Designing an antibody Fv against a PucR helix-turn-helix protein

The target is a PucR C-terminal helix-turn-helix domain-containing protein from a bioreactor metagenome, possibly just one domain of it: MKNPEVLRELEGEFLGPLREYDAKNGTDLISTLRCYLENDASVQLLSSLTGVHRNTINYKIKQIRRILGRELTEEHKLKLLLAFYMQDLLK

The starting Fv, numbered sequentially along each chain, is: VH: EVQLQQSGAELVRPGASVKLSCTASGFTFTKYQIHWVKQRPEQGLEWIGRILPKNGVTEYDPSFQGKATITADTSSNTAYLELSSLTSEDTAVYYCTRVDPNYAFVNVYWGQGTSVTVSS VL: DIQMTQSPASLSASVGETVTITCRASGNVDGDVAWYQQKQGKSPQLLVYNADSLADGVPSRFSGSGSGTQYSLKINSLQPEDFGSYYCQHVYDVSQWTFGGGTKLEVK

In silico complex, binder last:
Amino acid sequence: MKNPEVLRELEGEFLGPLREYDAKNGTDLISTLRCYLENDASVQLLSSLTGVHRNTINYKIKQIRRILGRELTEEHKLKLLLAFYMQDLLK
Amino acid sequence: EVQLQQSGAELVRPGASVKLSCTASGFTFTKYQIHWVKQRPEQGLEWIGRILPKNGVTEYDPSFQGKATITADTSSNTAYLELSSLTSEDTAVYYCTRVDPNYAFVNVYWGQGTSVTVSS
Amino acid sequence: DIQMTQSPASLSASVGETVTITCRASGNVDGDVAWYQQKQGKSPQLLVYNADSLADGVPSRFSGSGSGTQYSLKINSLQPEDFGSYYCQHVYDVSQWTFGGGTKLEVK
């Protein structure tokens, strides 16, 4: 399995655009996306676990969708979550 | 308590430059954006641009490119707006605002404004 | 670029009346609209963000609504302190910040 090729694809479609936005604006959209996916893509669960208001989380998810210009499919969500875990393991 | 203290009123001649200051207190200066807004007498609000003090990245409205320069000094928690080649069109009140990029990107706190008068 | 057309430009009303101020965007802004109040000689203050979310400390007689290109600020039962100027704003990201032309709300 060529993990670098999968990561490069996800970087081009998802992580790269979000990383650039975060650096330019001082946002945390990549970490928000990760926490969102780790918590069943549930705004309510993420809010209760982090103490961040649901309105703020909803706004960040809206911004992620707007920046990517597309909806996340269930396949994309799974791939992204695996990519985050693979990056943790390669440290 | 969040505060944005702006420098005092300026009376300047056409063609000169002026540098306005906005000193922040009560929050972590590097975690927020500082925006500048112009309001000419008896007129509405115009967005000039912003800076992220953490890394110095700026954005400007196209109509202020070449007119305005926004900088920040993280050691003094101060943002600056420099206006060059002043004309009567630059006579206005200039506000700085703090914007939280992680909570809806709205102007939450405003400075008191600095009046700039350009007269010959 | 998105332009925000605010109406009316001025409005006279009495204490206790209910008023509505509108803002039309030149294209879909997807609820990224804020509303500000500016009293004479003072800095603007945030009232509403995300079209309908009330900012902290703002009285519940203020409300925002709208979608797509049409947005409104409603003030129920005007109080003496509510007279002043009101502005809508398109807030998409830091590069698309556009204010409406303003509405001056005066006592009748």

All structures and binding effects here are predicted by a model, and none is an experimental finding.

What happens with heavy-chain Q33N and Y103L together? Q33 hydrogen-bonds to the backbone of target N25, and Y103 rests against target T56. The design is about level with the start by the score, so the start remains the incumbent. Both smaller side chains only graze their partners, but new hydrogen bonds elsewhere, to the backbones of target K24 and N55, may compensate.

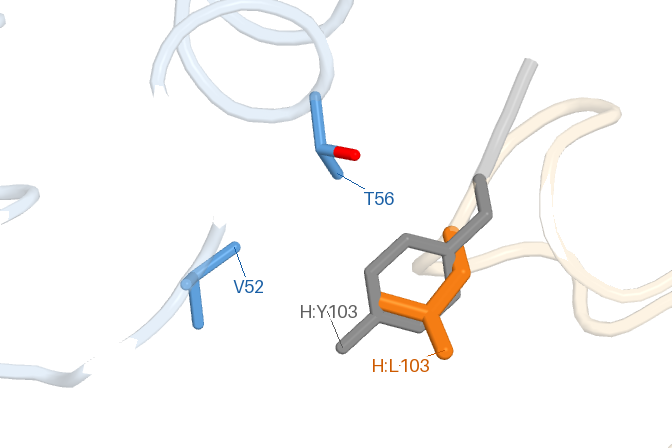
Heavy-chain Y103L near target V52 and T56, with the old side chain gray, the new one orange and target residues blue. The close-ups each come from a single predicted structure, whose polar contacts are dashed; the discussion ignores those that don't recur across predictions.

How does heavy-chain N102K fare? N102, in CDR-H3, hydrogen-bonds to the backbone of target G26 and D28 and lies against T27. The swap is computed to be highly unfavorable and is dropped. The model cannot place the Fv with confidence. Lysine probably cannot reproduce the amide's hydrogen bonds, and target K60 nearby may repel it.

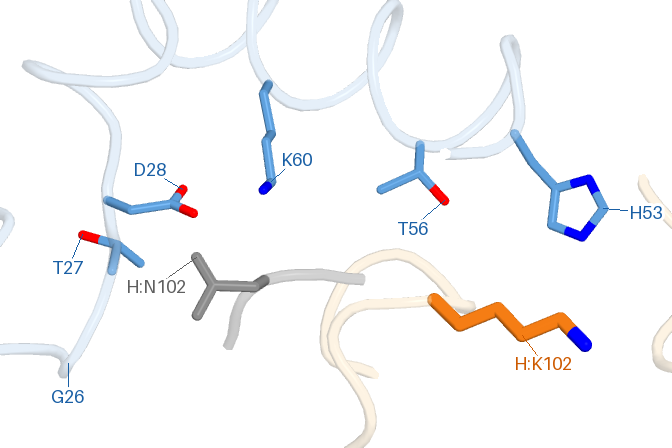
Heavy-chain N102K laid onto the earlier pose, near target G26, T27, D28 and K60.

What does light-chain Y92E do? Y92 leans on target R66 and hydrogen-bonds to target Q63 through its own backbone. This design is predicted to bind far more weakly and is discarded. No reliable pose emerges. Glutamate might have paired with the arginine, and the contacts do not explain the loss.

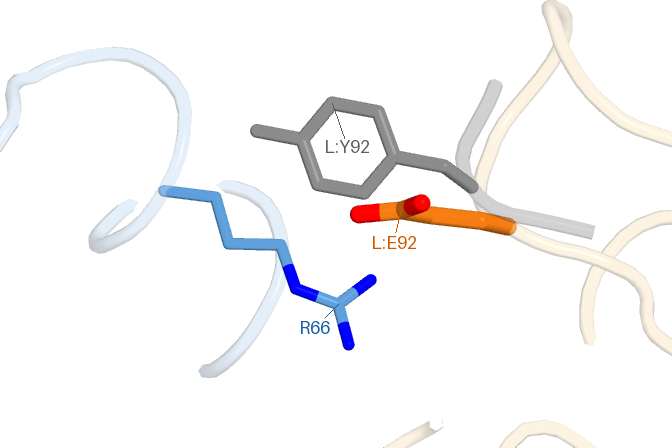
Light-chain Y92E beside target R66.

What about heavy-chain L52V with light-chain D32N? L52 covers target N25 and G26, while D32 forms salt bridges with target K62 and R66. The pair underperforms in silico, and the incumbent stays. Its pose is uncertain. Valine has less reach and asparagine lacks the charge, so either could be responsible.

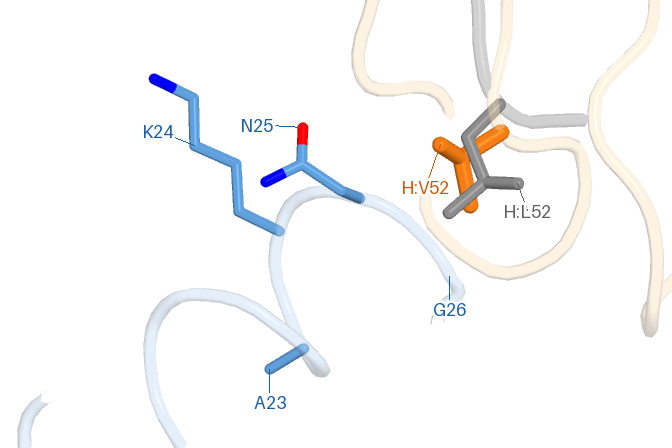
Heavy-chain L52V beside target A23, K24, N25 and G26.

How do heavy-chain V57D and light-chain S53D compare with the start? V57 only brushes target K24, and S53 hardly reaches target N55. The swaps are predicted to strengthen binding, and both enter the new incumbent. D57 packs against K24 and forms a salt bridge with it, while D53 lies against target N55 and hydrogen-bonds to it. Light-chain Y92 loses its bond to target Q63, and heavy-chain R50 sits near the like-charged K24. The two new polar contacts probably outweigh these costs, though their shares are unknown.

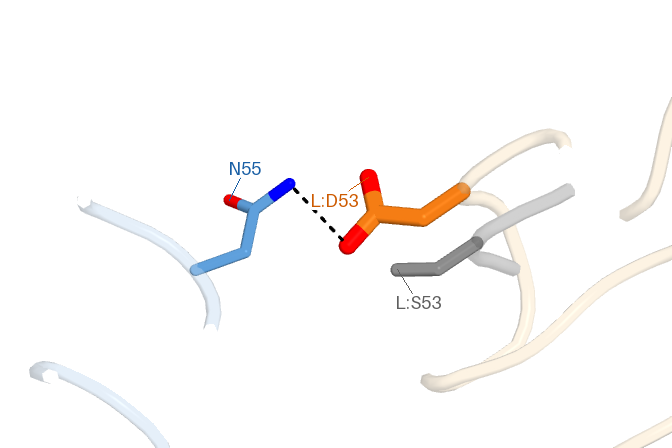
Light-chain S53D beside target N55.

What follows from heavy-chain N55Y and light-chain V94L? Heavy-chain N55 hydrogen-bonds to the backbone of target A23. V94 sits against target N25, and its backbone bonds to target Y21. The design is far inferior by the score and is set aside. It has no dependable pose. Both replacements are larger and may crowd this stretch of the target.

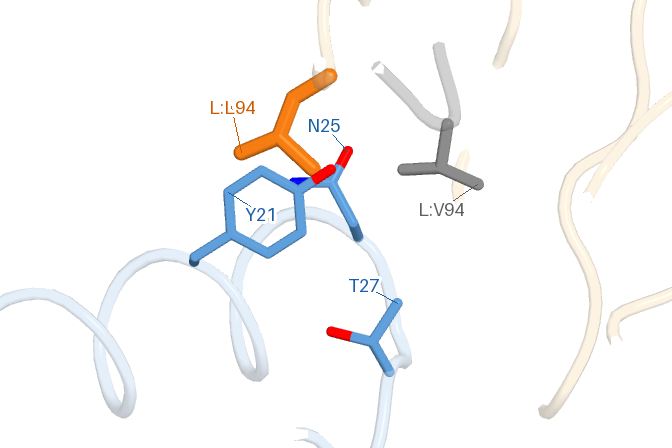
Light-chain V94L laid onto the earlier pose, near target Y21, N25 and T27.

How does heavy-chain N102K behave alongside light-chain D93F? In the incumbent, N102 touches target T27 and bonds to the backbone of D28, while D93 rests on target Y21. Binding is predicted to weaken sharply, and neither swap is kept. Again the Fv cannot be placed confidently. The lysine was very costly alone, so little can be learned about the phenylalanine.

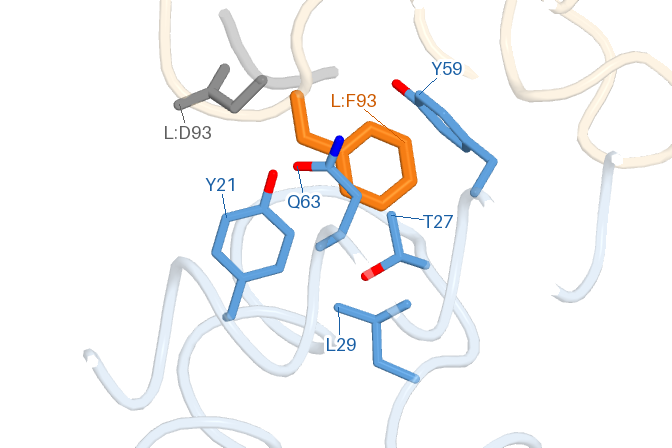
Light-chain D93F near target Y21, T27, Y59 and Q63.

What if the heavy chain takes R50Y, T58V, N102S and Y103P? R50 hydrogen-bonds to target N25 close to K24, which T58 grazes. N102 holds target T27 and D28, and Y103 meets T56. The set underperforms badly in silico and is dropped. No convincing pose is found. Lost hydrogen bonds or a proline reshaping CDR-H3 could be the cause, but no swap is isolated.

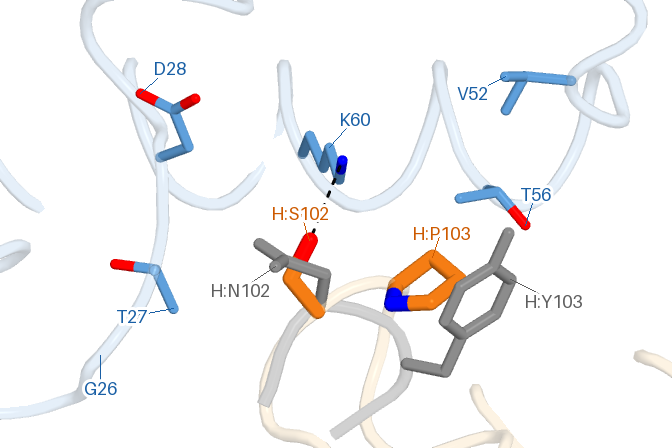
Heavy-chain N102S and Y103P near target G26, T27, D28, T56 and K60.

What is the effect of heavy-chain Y103M? The tyrosine packs against target T56. This design is predicted to bind more tightly and becomes the incumbent. Methionine keeps the same contact, so the reason is not obvious. Its long, flexible side chain may fit the threonine better than a rigid ring or the branched leucine tried earlier.

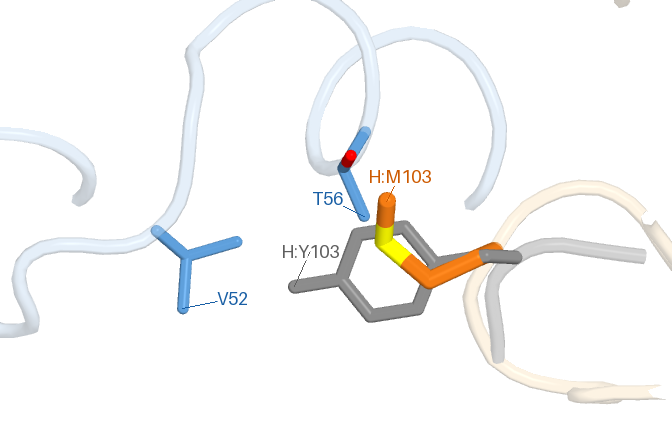
Heavy-chain Y103M near target V52 and T56.

Does heavy-chain N102Q make a difference? N102 now bonds to the backbone of target G26 and D28 and touches T27 and K60. The design is essentially tied by the score, so the incumbent stands. Glutamine keeps the G26 bond, packs against T27 and D28, and bonds to K60 through its own backbone. Retaining a neutral amide probably explains why it is tolerated where lysine is not.

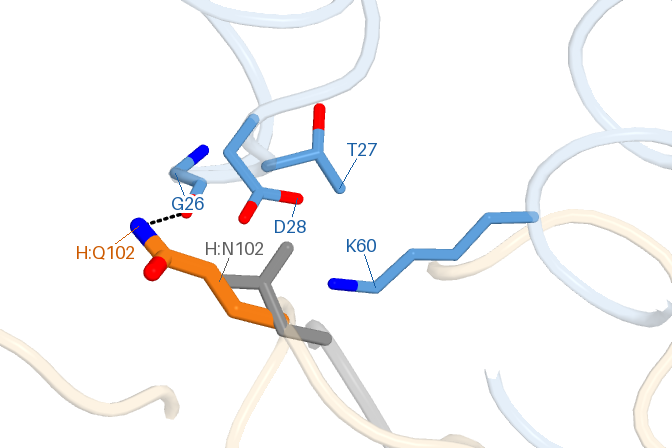
Heavy-chain N102Q with target G26, T27, D28 and K60.

And heavy-chain A104P? A104 lies against target Y59. Predicted binding hardly changes, and the swap is not adopted. Proline meets the same ring, suggesting that either compact nonpolar residue suits the spot.

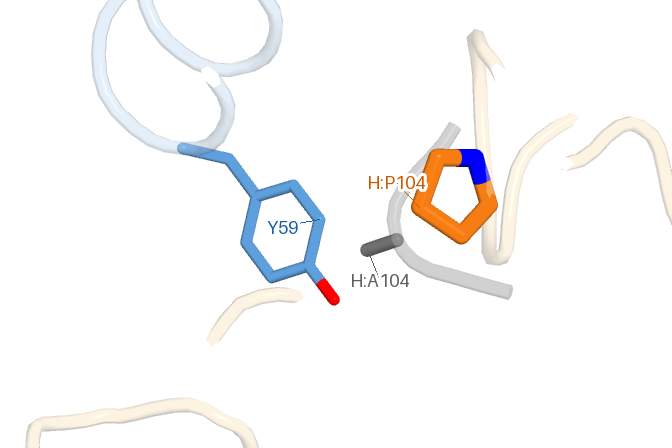
Heavy-chain A104P beside target Y59.

What comes of combining heavy-chain N102Q and A104P with light-chain V29I and Y92P? N102 contacts target G26, T27, D28 and K60, and A104 touches target Y59. Neither V29 nor Y92 has a steady contact in the incumbent. The combination is superior by the score, and all four swaps are carried forward. Q102 and P104 behave as they did singly, and I29 stays clear of the target. The backbone of P92 bonds to target Q63 and R66. Light-chain Y49 now reaches target N55 and light-chain S95 bonds to target N25, while light-chain D93 slips off target Y21. Proline may hold CDR-L3 in a helpful shape, but the gain belongs to the set.

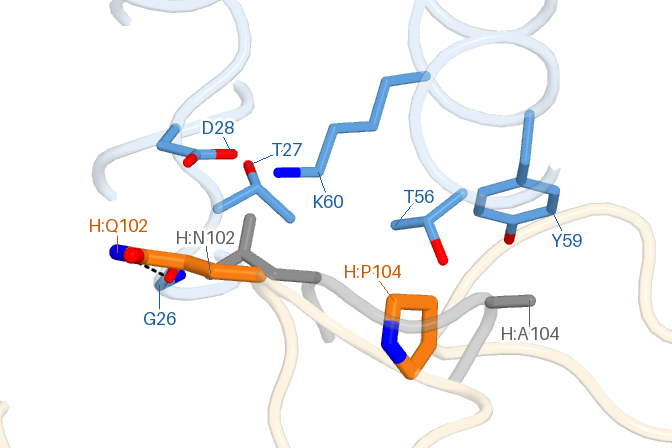
Heavy-chain N102Q and A104P near target G26, T27, D28, Y59 and K60.

Where does heavy-chain R50K lead when joined by light-chain G31Q, N50I and V94K? R50 bonds to target N25 near K24, and V94 packs against N25. G31 skims target K62, and N50 skims target N55 and Y59. The set is computed to be strongly unfavorable and is left behind. With no trustworthy pose, the cause is uncertain. Added bulk, or extra positive charge facing a lysine-rich surface, could contribute.

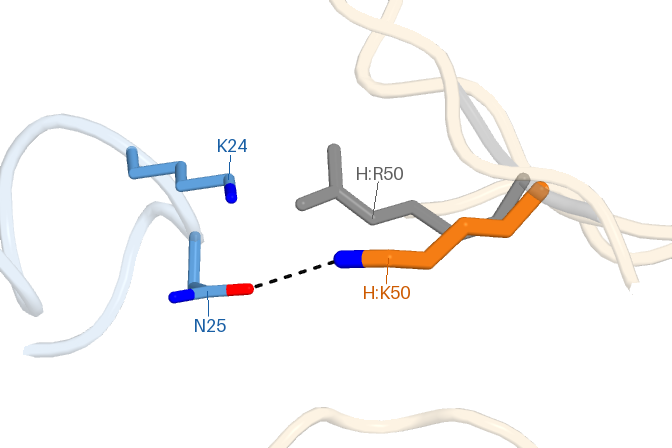
Heavy-chain R50K beside target K24 and N25.

Does heavy-chain N107R matter? N107 has no lasting contact with the target. The design performs about the same in silico, leaving the incumbent in place. Arginine makes no steady contact either, which may be why its charge is tolerated. Light-chain D30 gains a salt bridge with target K62, without evident benefit.

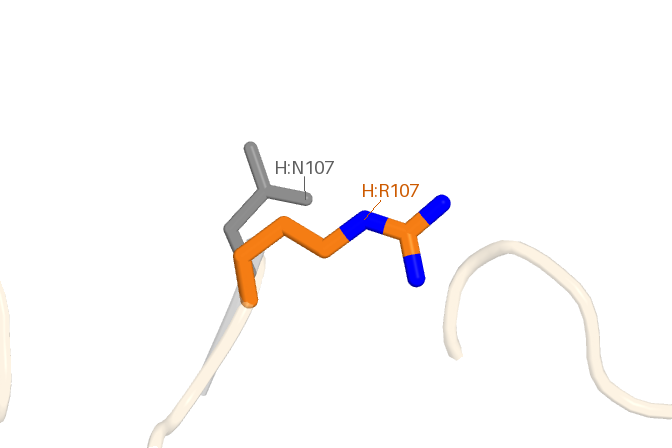
Heavy-chain N107R, with no target residue close enough to draw.

How do heavy-chain Q33N and light-chain D53N work together? Q33 bonds to the backbone of target N25, and D53 bonds to and packs against target N55. The design is predicted to bind more weakly and is not kept. N33 scarcely reaches N25, and N53 keeps the packing but loses the hydrogen bond. Heavy-chain contacts with target K24, G26 and T27 also loosen. Q33N was part of a neutral pair earlier, which casts suspicion on D53N without isolating it.

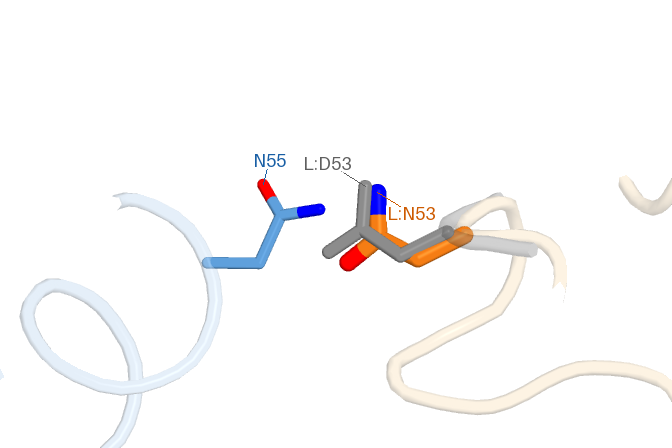
Light-chain D53N beside target N55.

What do heavy-chain F105N and light-chain D30S bring? F105 packs against target Y59, and the backbone of D30 bonds to target K62. They are computed to be very unfavorable, and the incumbent holds. Both contacts persist, but the light chain rearranges its contacts, losing bonds from P92 to target Q63 and from S95 to target N25. Asparagine is probably a poorer partner for an aromatic ring, and serine removes a negative charge near target K62 and R66.

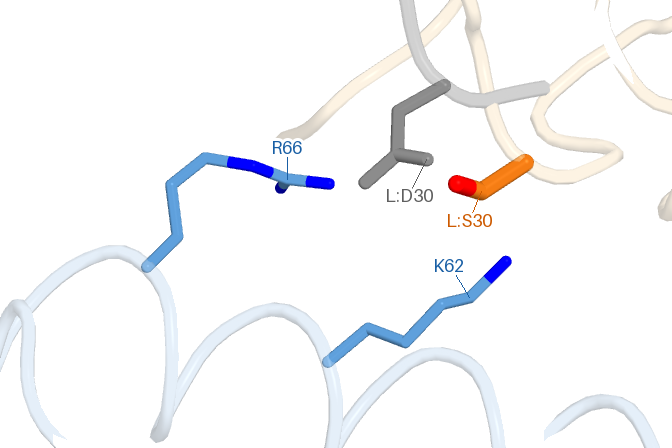
Light-chain D30S near target K62 and R66.

What results from heavy-chain T58V, P101R and Q102T with light-chain D93F? P101 and Q102 lie along target G26 and T27, with Q102 also reaching D28 and K60. T58 grazes target K24, and D93 grazes target Y21, Y59 and Q63. The design is predicted to bind much more weakly and is dropped. The model settles on no clear pose. A bulky cation and a lost amide may disrupt the fit of CDR-H3, though the other swaps cannot be cleared.

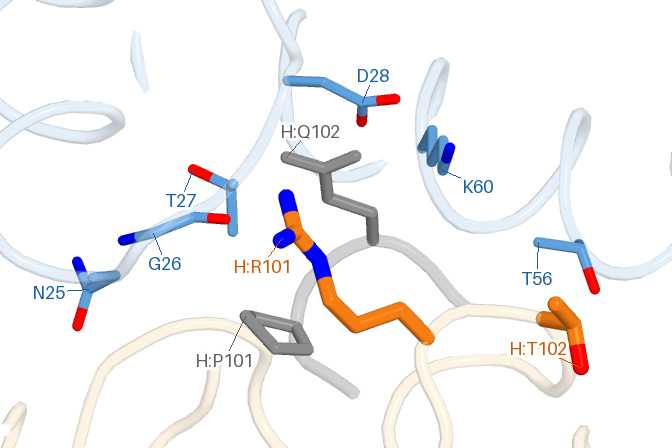
Heavy-chain P101R and Q102T laid onto the earlier pose, near target G26, T27, D28 and K60.

The best design overall carries heavy-chain V57D, N102Q, Y103M and A104P with light-chain V29I, S53D and Y92P. It is far superior to the start by the score, and its predicted interface is moderately confident.

Its sequence is: VH: EVQLQQSGAELVRPGASVKLSCTASGFTFTKYQIHWVKQRPEQGLEWIGRILPKNGDTEYDPSFQGKATITADTSSNTAYLELSSLTSEDTAVYYCTRVDPQMPFVNVYWGQGTSVTVSS VL: DIQMTQSPASLSASVGETVTITCRASGNIDGDVAWYQQKQGKSPQLLVYNADDLADGVPSRFSGSGSGTQYSLKINSLQPEDFGSYYCQHVPDVSQWTFGGGTKLEVK

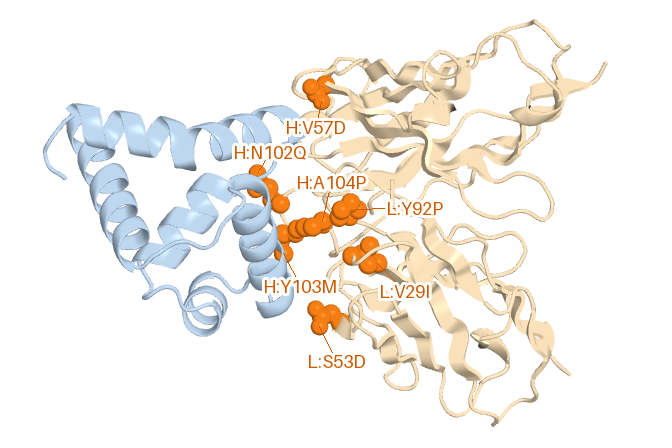
The final complex, with the target pale blue, the binder pale orange and side chains that differ from the start as orange spheres.

The predictions favor a binder that reads the backbone of target A23 to D28 with neutral amides: heavy-chain Q33, N55, and asparagine or glutamine at 102. Heavy-chain L52 and P101 and light-chain V94 supply nonpolar packing along that stretch. Acids suit the basic residues, with heavy-chain D57 and E59 at target K24 and light-chain D32 at target K62 and R66, while light-chain D53 hydrogen-bonds to target N55. In CDR-H3, the predictions favor methionine at 103, alanine or proline at 104, and keeping F105 against target Y59. Proline at light-chain 92 is favored as part of its combination.

The clearest swaps to avoid are lysine at heavy-chain 102 and glutamate at light-chain 92. Combinations that remove light-chain acids, replace heavy-chain R50 or add bulk around target A23 to T27 are also computed to be unfavorable, although the blame cannot be assigned to single swaps.